User: The target is translation initiation factor IF-3 from Clostridium, possibly a single domain of it.

Target sequence: MKSKLITQKKFLVDGDKVKITVRFRGREIENSHVGRKILDHFVEKLGDVYIVEKPARQEGRNMIMILAPKRA

Starting nanobody, numbered sequentially along the chain: QVQLVESGGGLVQAGGSLRLSCGASGTISNINITGWYRQASGKQRELVASIFRGGRTNYADSVKGRFTISRDNAKNTVYLQMNSLKPEDTAVYYCKALSFRIDDLSEYWGQGTQVTVSS

Folding the sequences together gives this model.
């Protein structure tokens, strides 16, 4: 039976940009695809007003993405 | 339970103007973006204009130069000034607010207001 890992997400607003951090708990090295799926969901959900400035990048126990306003 | 409320829709002749308002029924903390969307009969809902907390605005190409989004912080109200209206602007107009909190993203929608532009 697979253990349930608690994955947390955090939003940090800096001016018009938003940093989305997915933090993995426990042994989540094999779950980088879960973090990417979570971030891809936000890219789709927010894509009408934001564009990806910095793509998802894993940094230790965090996967971090930065969105910036979509230019018209 | 906080809801957005649109007002200002109606029937107008081509070339005319309308101003839509979007307010909230209560307090929404940390609104980062408010946008106006429209859905014409038989079409998908589309973003028309957006305003960021910092004041940056964006517009769909089809409305650029004719529509202006603005915010009155004292009234917590976002407006869409629609000038030089065309029959193609006929749609139900919705406002949407996004709130980014530390561990939460909340979407708030209005119920919509009809705008009809006659020839």
């Amino acid at each position: 039976m697979k253990s349930k890992l608690i994955t947390q997400k955090k939003f940090l607003v800096d001016g018009d940009k938003v940093k989305i951090t997915v933090r993995f708990r426990g042994r989540e090295i094999e779950n980088s695809h879960v973090g990417r799926k979570i971030l891809d969901h936000f890219v789709e959900k927010l894509g009408d007003v934001y564009i990806v400035e910095k793509p998802a990048r894993q940094e230790g126990r965090n996967m971090i993405m930065i969105l910036a306003p979509k230019r018209a | 339970q906080v809801q957005l409320v649109e007002s200002g829709g109606g029937l107008v002749q081509a070339g005319g103007s309308l101003r839509l308002s979007c307010g909230a029924s209560g307090t929404i903390s940390n609104i980062n973006i408010t946008g106006w969307y429209r859905q014409a009969s038989g079409k998908q809902r589309e973003l028309v204009a957006s305003i960021f907390r910092g004041g940056r605005t964006n517009y769909a190409d089809s409305v650029k130069g004719r529509f202006t989004i603005s915010r009155d912080n004292a009234k917590n109200t976002v407006y869409l000034q629609m000038n030089s209206l065309k029959p193609e602007d006929t749609a139900v107009y919705y406002c949407k607010a996004l709130s980014f909190r530390i561990d939460d993203l909340s979407e708030y929608w209005g119920q919509g207001t009809q705008v009809t532009v006659s020839s």

All structures and binding outcomes here are computed, not measured.

What does Tyr59 to His do? This binder residue, in CDR2, only grazes the target's Ala72.

Model: Predicted affinity is essentially unchanged, so the starting design remains the current lead. Histidine makes the same faint contact, probably too peripheral to matter.

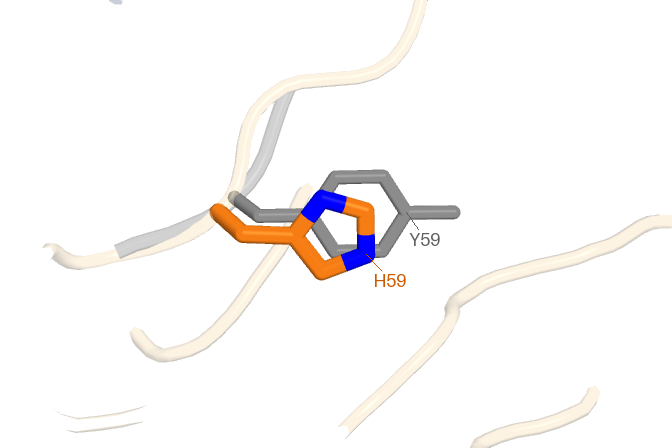
Tyr59 to His, with no target residue near enough to draw; close-ups show old side chains in gray, new ones in orange and target residues in blue. Here and below, any dashes link polar atoms that lie close in one sampled model; the text goes by what most predictions agree on, which may be fewer bonds.

User: What about Ile33 to Arg in CDR1? The isoleucine rests against the target's Val49 and Tyr50.

Model: This is expected to hurt badly, and it is dropped. The variant cannot be reliably placed on the target. A long, charged side chain likely suits this hydrophobic patch poorly.

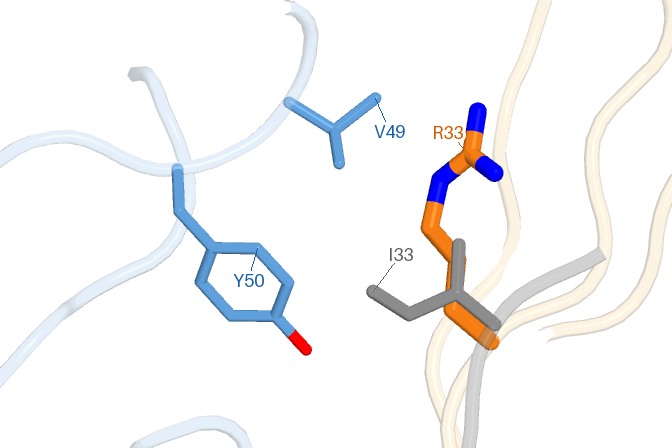
Ile33 to Arg beside the target's Val49 and Tyr50.

User: Next are Phe52 to Tyr and Phe100 to Arg together. Phe52, in CDR2, contacts the target's Asp16, Val49, Tyr50 and Pro69, while Phe100, in CDR3, sits among its Phe11, Val13, Val18, Leu46 and Tyr50.

Model: The pair comes out behind in the prediction and is not kept. The binder shifts its pose, with Tyr52 against the target's Glu44 and Asp48, and Arg100 finding no consistent partner. Putting a charge into a hydrophobic cluster is a plausible cause, though the substitutions are not separated here.

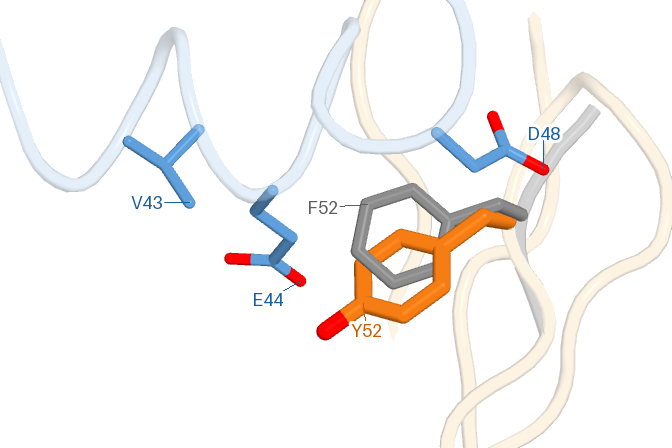
Phe52 to Tyr, with the earlier binder overlaid on the new pose, near the target's Val43, Glu44 and Asp48.

User: And the binder's Tyr59 to Val, where the tyrosine brushes the target's Ala72?

Model: The prediction hardly moves, and the current lead stands. Valine has no lasting contact with the target, suggesting that the touch on Ala72 is dispensable.

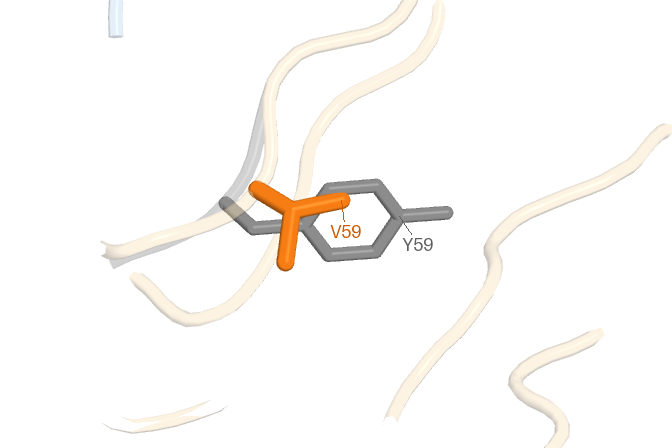
Tyr59 to Val, with no target residue close enough to show.

User: How does Asp104 to Ala fare? This CDR3 aspartate makes marginal contact with the target's Phe11.

Model: Predicted affinity increases, and the variant becomes the current lead. Alanine touches Phe11 just as lightly, so the contacts do not explain the gain. Removing a charge near a hydrophobic surface may contribute.

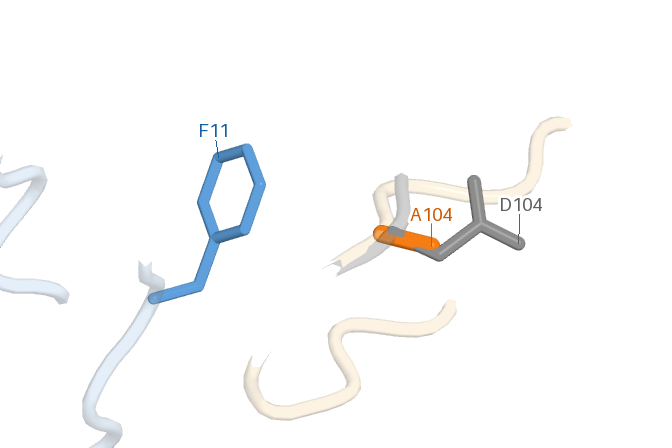
Asp104 to Ala next to the target's Phe11.

User: Consider Arg56 to Tyr with Phe100 to Leu. Arg56, in CDR2, lies against the target's Pro69, and the binder's Phe100 occupies the hydrophobic cluster.

Model: This is expected to be a much weaker binder, so neither is retained. Tyr56 still meets Pro69. Leu100 keeps the target's Phe11, Val13 and Val18 but loses Leu46 and Tyr50. The binder's Lys96 gains a salt bridge to the target's Asp48, while its Leu47 leaves Asp48 and its Glu107 loses a salt bridge to the target's Lys45. Leucine may be too small to span the cluster, although Tyr56 could share the blame.

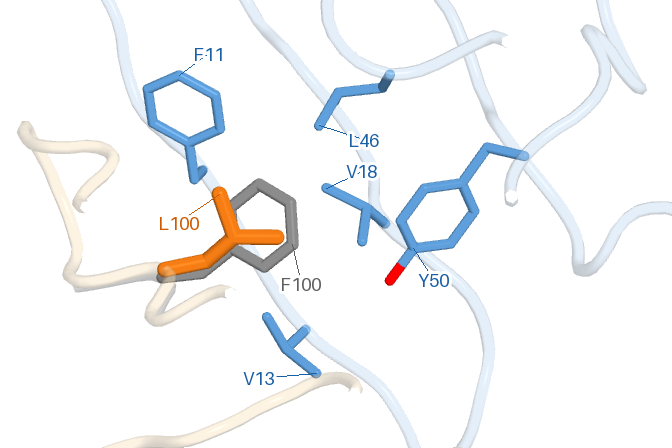
Phe100 to Leu among the target's Phe11, Val13, Val18, Leu46 and Tyr50.

User: What happens with Ile102 to Phe in CDR3? The isoleucine leans on the target's Lys10 and forms a backbone-to-backbone hydrogen bond with its Phe11.

Model: It comes out level in the prediction and is not adopted. Both interactions persist, probably because a main-chain bond depends little on which of these side chains is present.

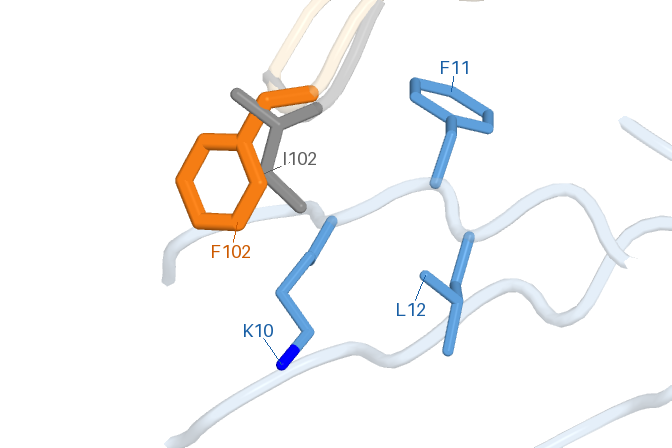
Ile102 to Phe alongside the target's Lys10, Phe11 and Leu12.

User: And Leu98 to Pro? This CDR3 leucine lightly touches the target's Leu46 and Val49.

Model: Predicted affinity decreases sharply, and the current lead stays. No dependable binding pose emerges. Proline restricts the backbone and lacks an amide hydrogen, so it may distort the base of CDR3.

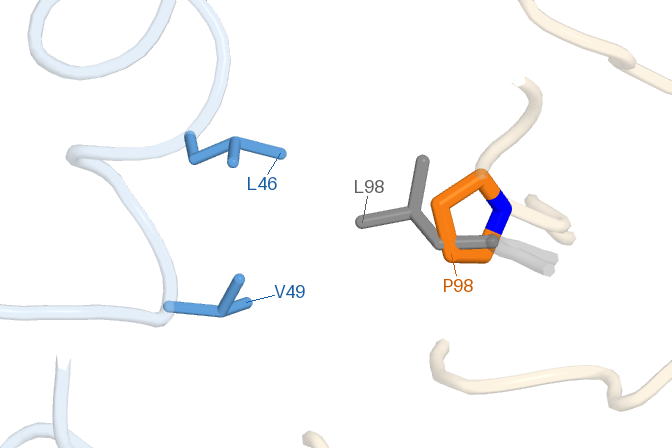
Leu98 to Pro, overlaid on the earlier design's pose, near the target's Leu46 and Val49.

User: What of Arg101 to Phe, where the CDR3 arginine skims the target's Phe11?

Model: No real change is predicted, so Arg101 remains. Phenylalanine also only skims Phe11, suggesting that this side chain points largely away from the target.

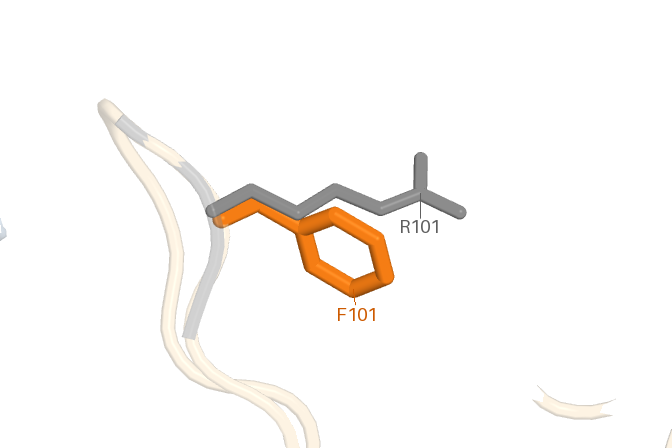
Arg101 to Phe, with no target residue within drawing range.

User: How about the binder's Leu98 to Arg, replacing the leucine at the edge of the target's Leu46 and Val49?

Model: The variant falls far behind in the prediction and is set aside. Arginine contacts Leu46 and forms a salt bridge with the target's Asp48. However, the binder's Ile33, Leu47 and Phe100 lose contact with the target's Val49, Asp48 and Tyr50, respectively. Accommodating the long, charged side chain seems to cost more packing than the salt bridge repays.

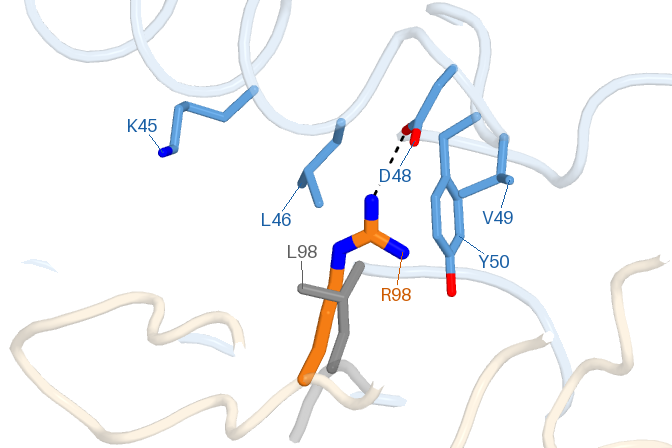
Leu98 to Arg with the target's Lys45, Leu46, Asp48, Val49 and Tyr50.

User: Next come Gly54 to Thr and Asp103 to Leu. The backbone of Gly54, in CDR2, hydrogen-bonds to the target's Asp16, and Asp103, in CDR3, grazes its Lys9 and Phe11.

Model: Together they are expected neither to help nor to hurt, and they are not carried forward. Thr54 contacts the target's Gly15 and Asp16, with a hydrogen bond to the latter, and Leu103 meets its Gln8 and Lys10. The binder's Arg56 gains a salt bridge to Asp16, while its Ile102 loses Lys10. These gains and losses may cancel.

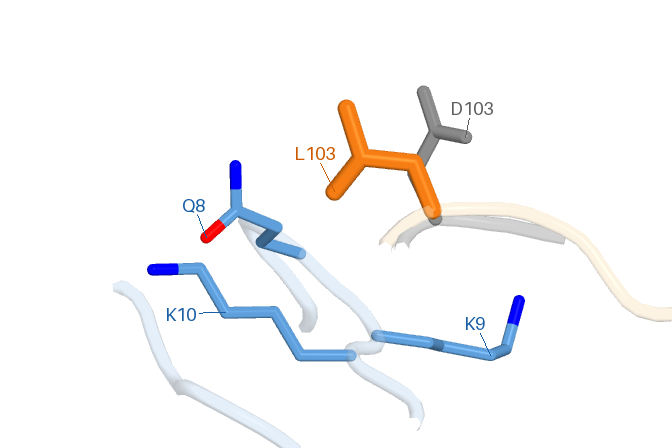
Asp103 to Leu by the target's Gln8, Lys9 and Lys10.

User: And the binder's Asp103 to Trp alone, from that same light contact with the target's Lys9 and Phe11?

Model: Predicted affinity again holds steady, leaving the current lead in place. Tryptophan lies against the target's Gln8 and Lys10. These flexible, polar residues probably offer little reward for hydrophobic bulk.

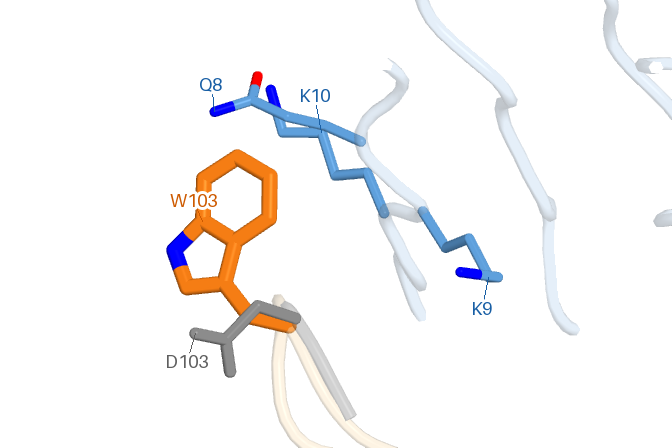
Asp103 to Trp by the target's Gln8, Lys9 and Lys10.

User: What about Leu98 to Ile with Leu105 to Met, both in CDR3? Leu98 brushes the target's Leu46 and Val49, and Leu105 nestles against its Phe11, Phe42, Lys45 and Leu46.

Model: The combination is expected to help and becomes the current lead, with Ala104 retained. Ile98 sits more firmly against Leu46, while Met105 keeps the same partners. Branched isoleucine and flexible methionine may fit this hydrophobic face of the helix more closely, but neither can be credited alone.

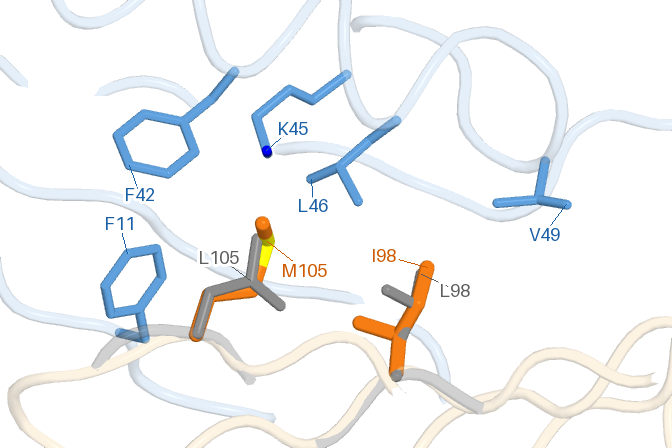
Leu105 to Met and Leu98 to Ile with the target's Phe11, Phe42, Lys45, Leu46 and Val49.

User: How does the binder's Ile33 to Val do, where isoleucine contacts the target's Val49 and Tyr50?

Model: It is expected to be a stronger binder and takes over as the current lead. Valine keeps both partners, so the contacts alone do not explain the result. A slightly smaller hydrophobic side chain may fit more comfortably, consistent with arginine's poor showing here.

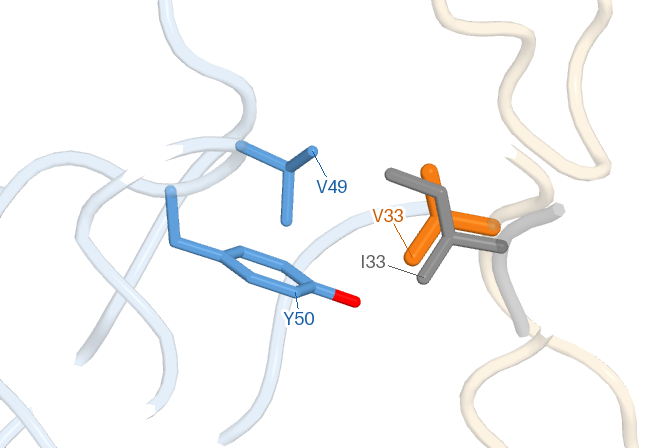
Ile33 to Val against the target's Val49 and Tyr50.

User: And the binder's Phe52 to Tyr by itself? The ring contacts the target's Asp16, Val49, Tyr50 and Pro69.

Model: The prediction is about even, so Phe52 stays. Tyrosine preserves those contacts and adds hydrogen bonds to the backbone of the target's Val49 and Lys70, perhaps only repaying the cost of taking its hydroxyl out of water. This points toward Arg100 as the problem in the earlier pair, although the current lead has changed since.

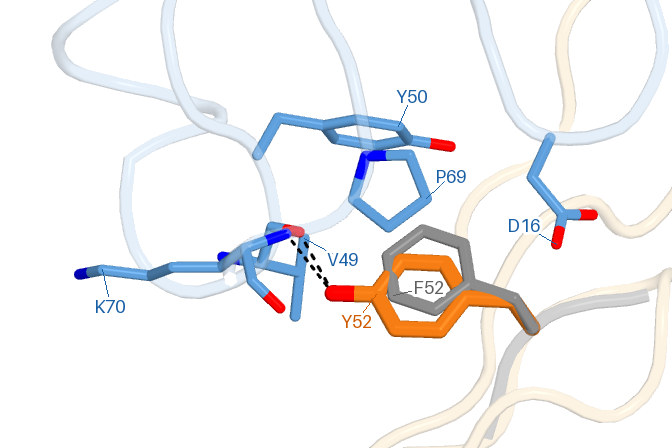
Phe52 to Tyr among the target's Asp16, Val49, Tyr50, Pro69 and Lys70.

User: What do the binder's Val33 to Ala and Phe100 to Leu do together? Val33 rests on the target's Val49 and Tyr50, and Phe100 spans its Phe11, Val13, Val18, Leu46 and Tyr50.

Model: Predicted affinity decreases steeply, and both are discarded. Ala33 scarcely reaches its partners, and Leu100 again loses Leu46 and Tyr50. The binder's Lys96 gains a salt bridge to the target's Asp48, but its Leu47 and Ile102 lose the target's Asp48 and Leu12, respectively. Both smaller side chains likely leave gaps, though their effects cannot be separated.

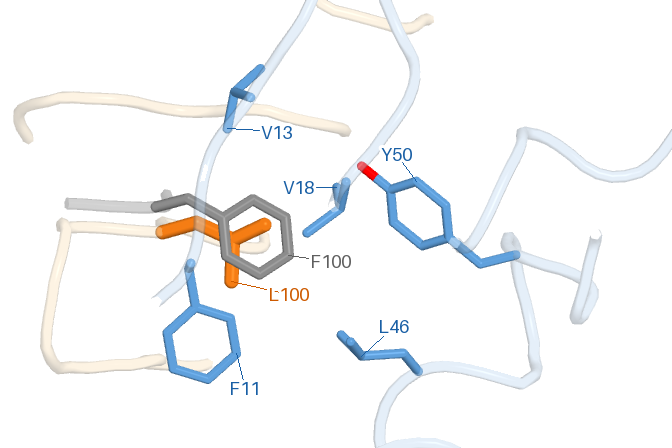
Phe100 to Leu with the target's Phe11, Val13, Val18, Leu46 and Tyr50.

User: Which design is best overall, and what does this target want?

Model: The best carries Ile33 to Val, Leu98 to Ile, Asp104 to Ala and Leu105 to Met. It comes out far ahead of the start in the prediction, with moderate confidence in the modelled interface.

Final sequence: QVQLVESGGGLVQAGGSLRLSCGASGTISNINVTGWYRQASGKQRELVASIFRGGRTNYADSVKGRFTISRDNAKNTVYLQMNSLKPEDTAVYYCKAISFRIDAMSEYWGQGTQVTVSS

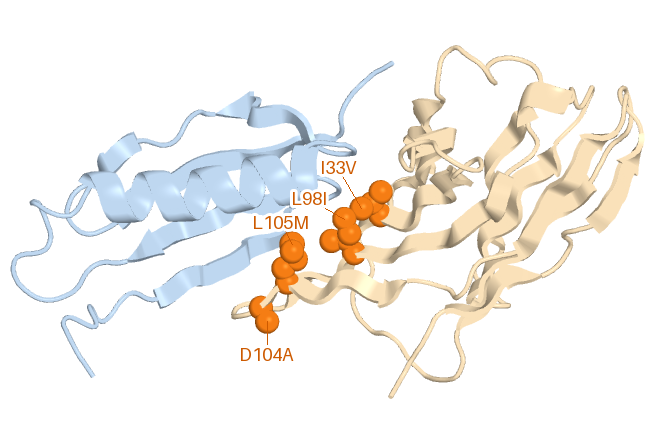
The final complex, with the target in pale blue, the binder in pale orange and side chains that differ from the start as orange spheres.

The predictions favor well-fitted hydrophobic side chains over the target's Phe11, Leu46, Val49 and Tyr50. On the binder, that means valine at 33, phenylalanine or tyrosine at 52, isoleucine at 98 paired with methionine at 105, and phenylalanine at 100. Every variant replacing Phe100 falls behind, though always alongside another substitution. Alanine is preferred to aspartate at 104.

Around this core, the best model keeps hydrogen bonds from the binder's Asn32, Tyr37, Gly54, Asn58 and Ile102 to the target's Tyr50, Asp48, Asp16, Lys70 and Phe11, respectively, plus the salt bridge from binder Glu107 to target Lys45. Binder positions 59 and 101 to 103 tolerate the substitutions tried, without predicted benefit.

The predictions disfavor arginine at 33 or 98, proline at 98, and probably charge or a smaller side chain at 100. They give no reason to trade hydrophobic packing for an extra salt bridge.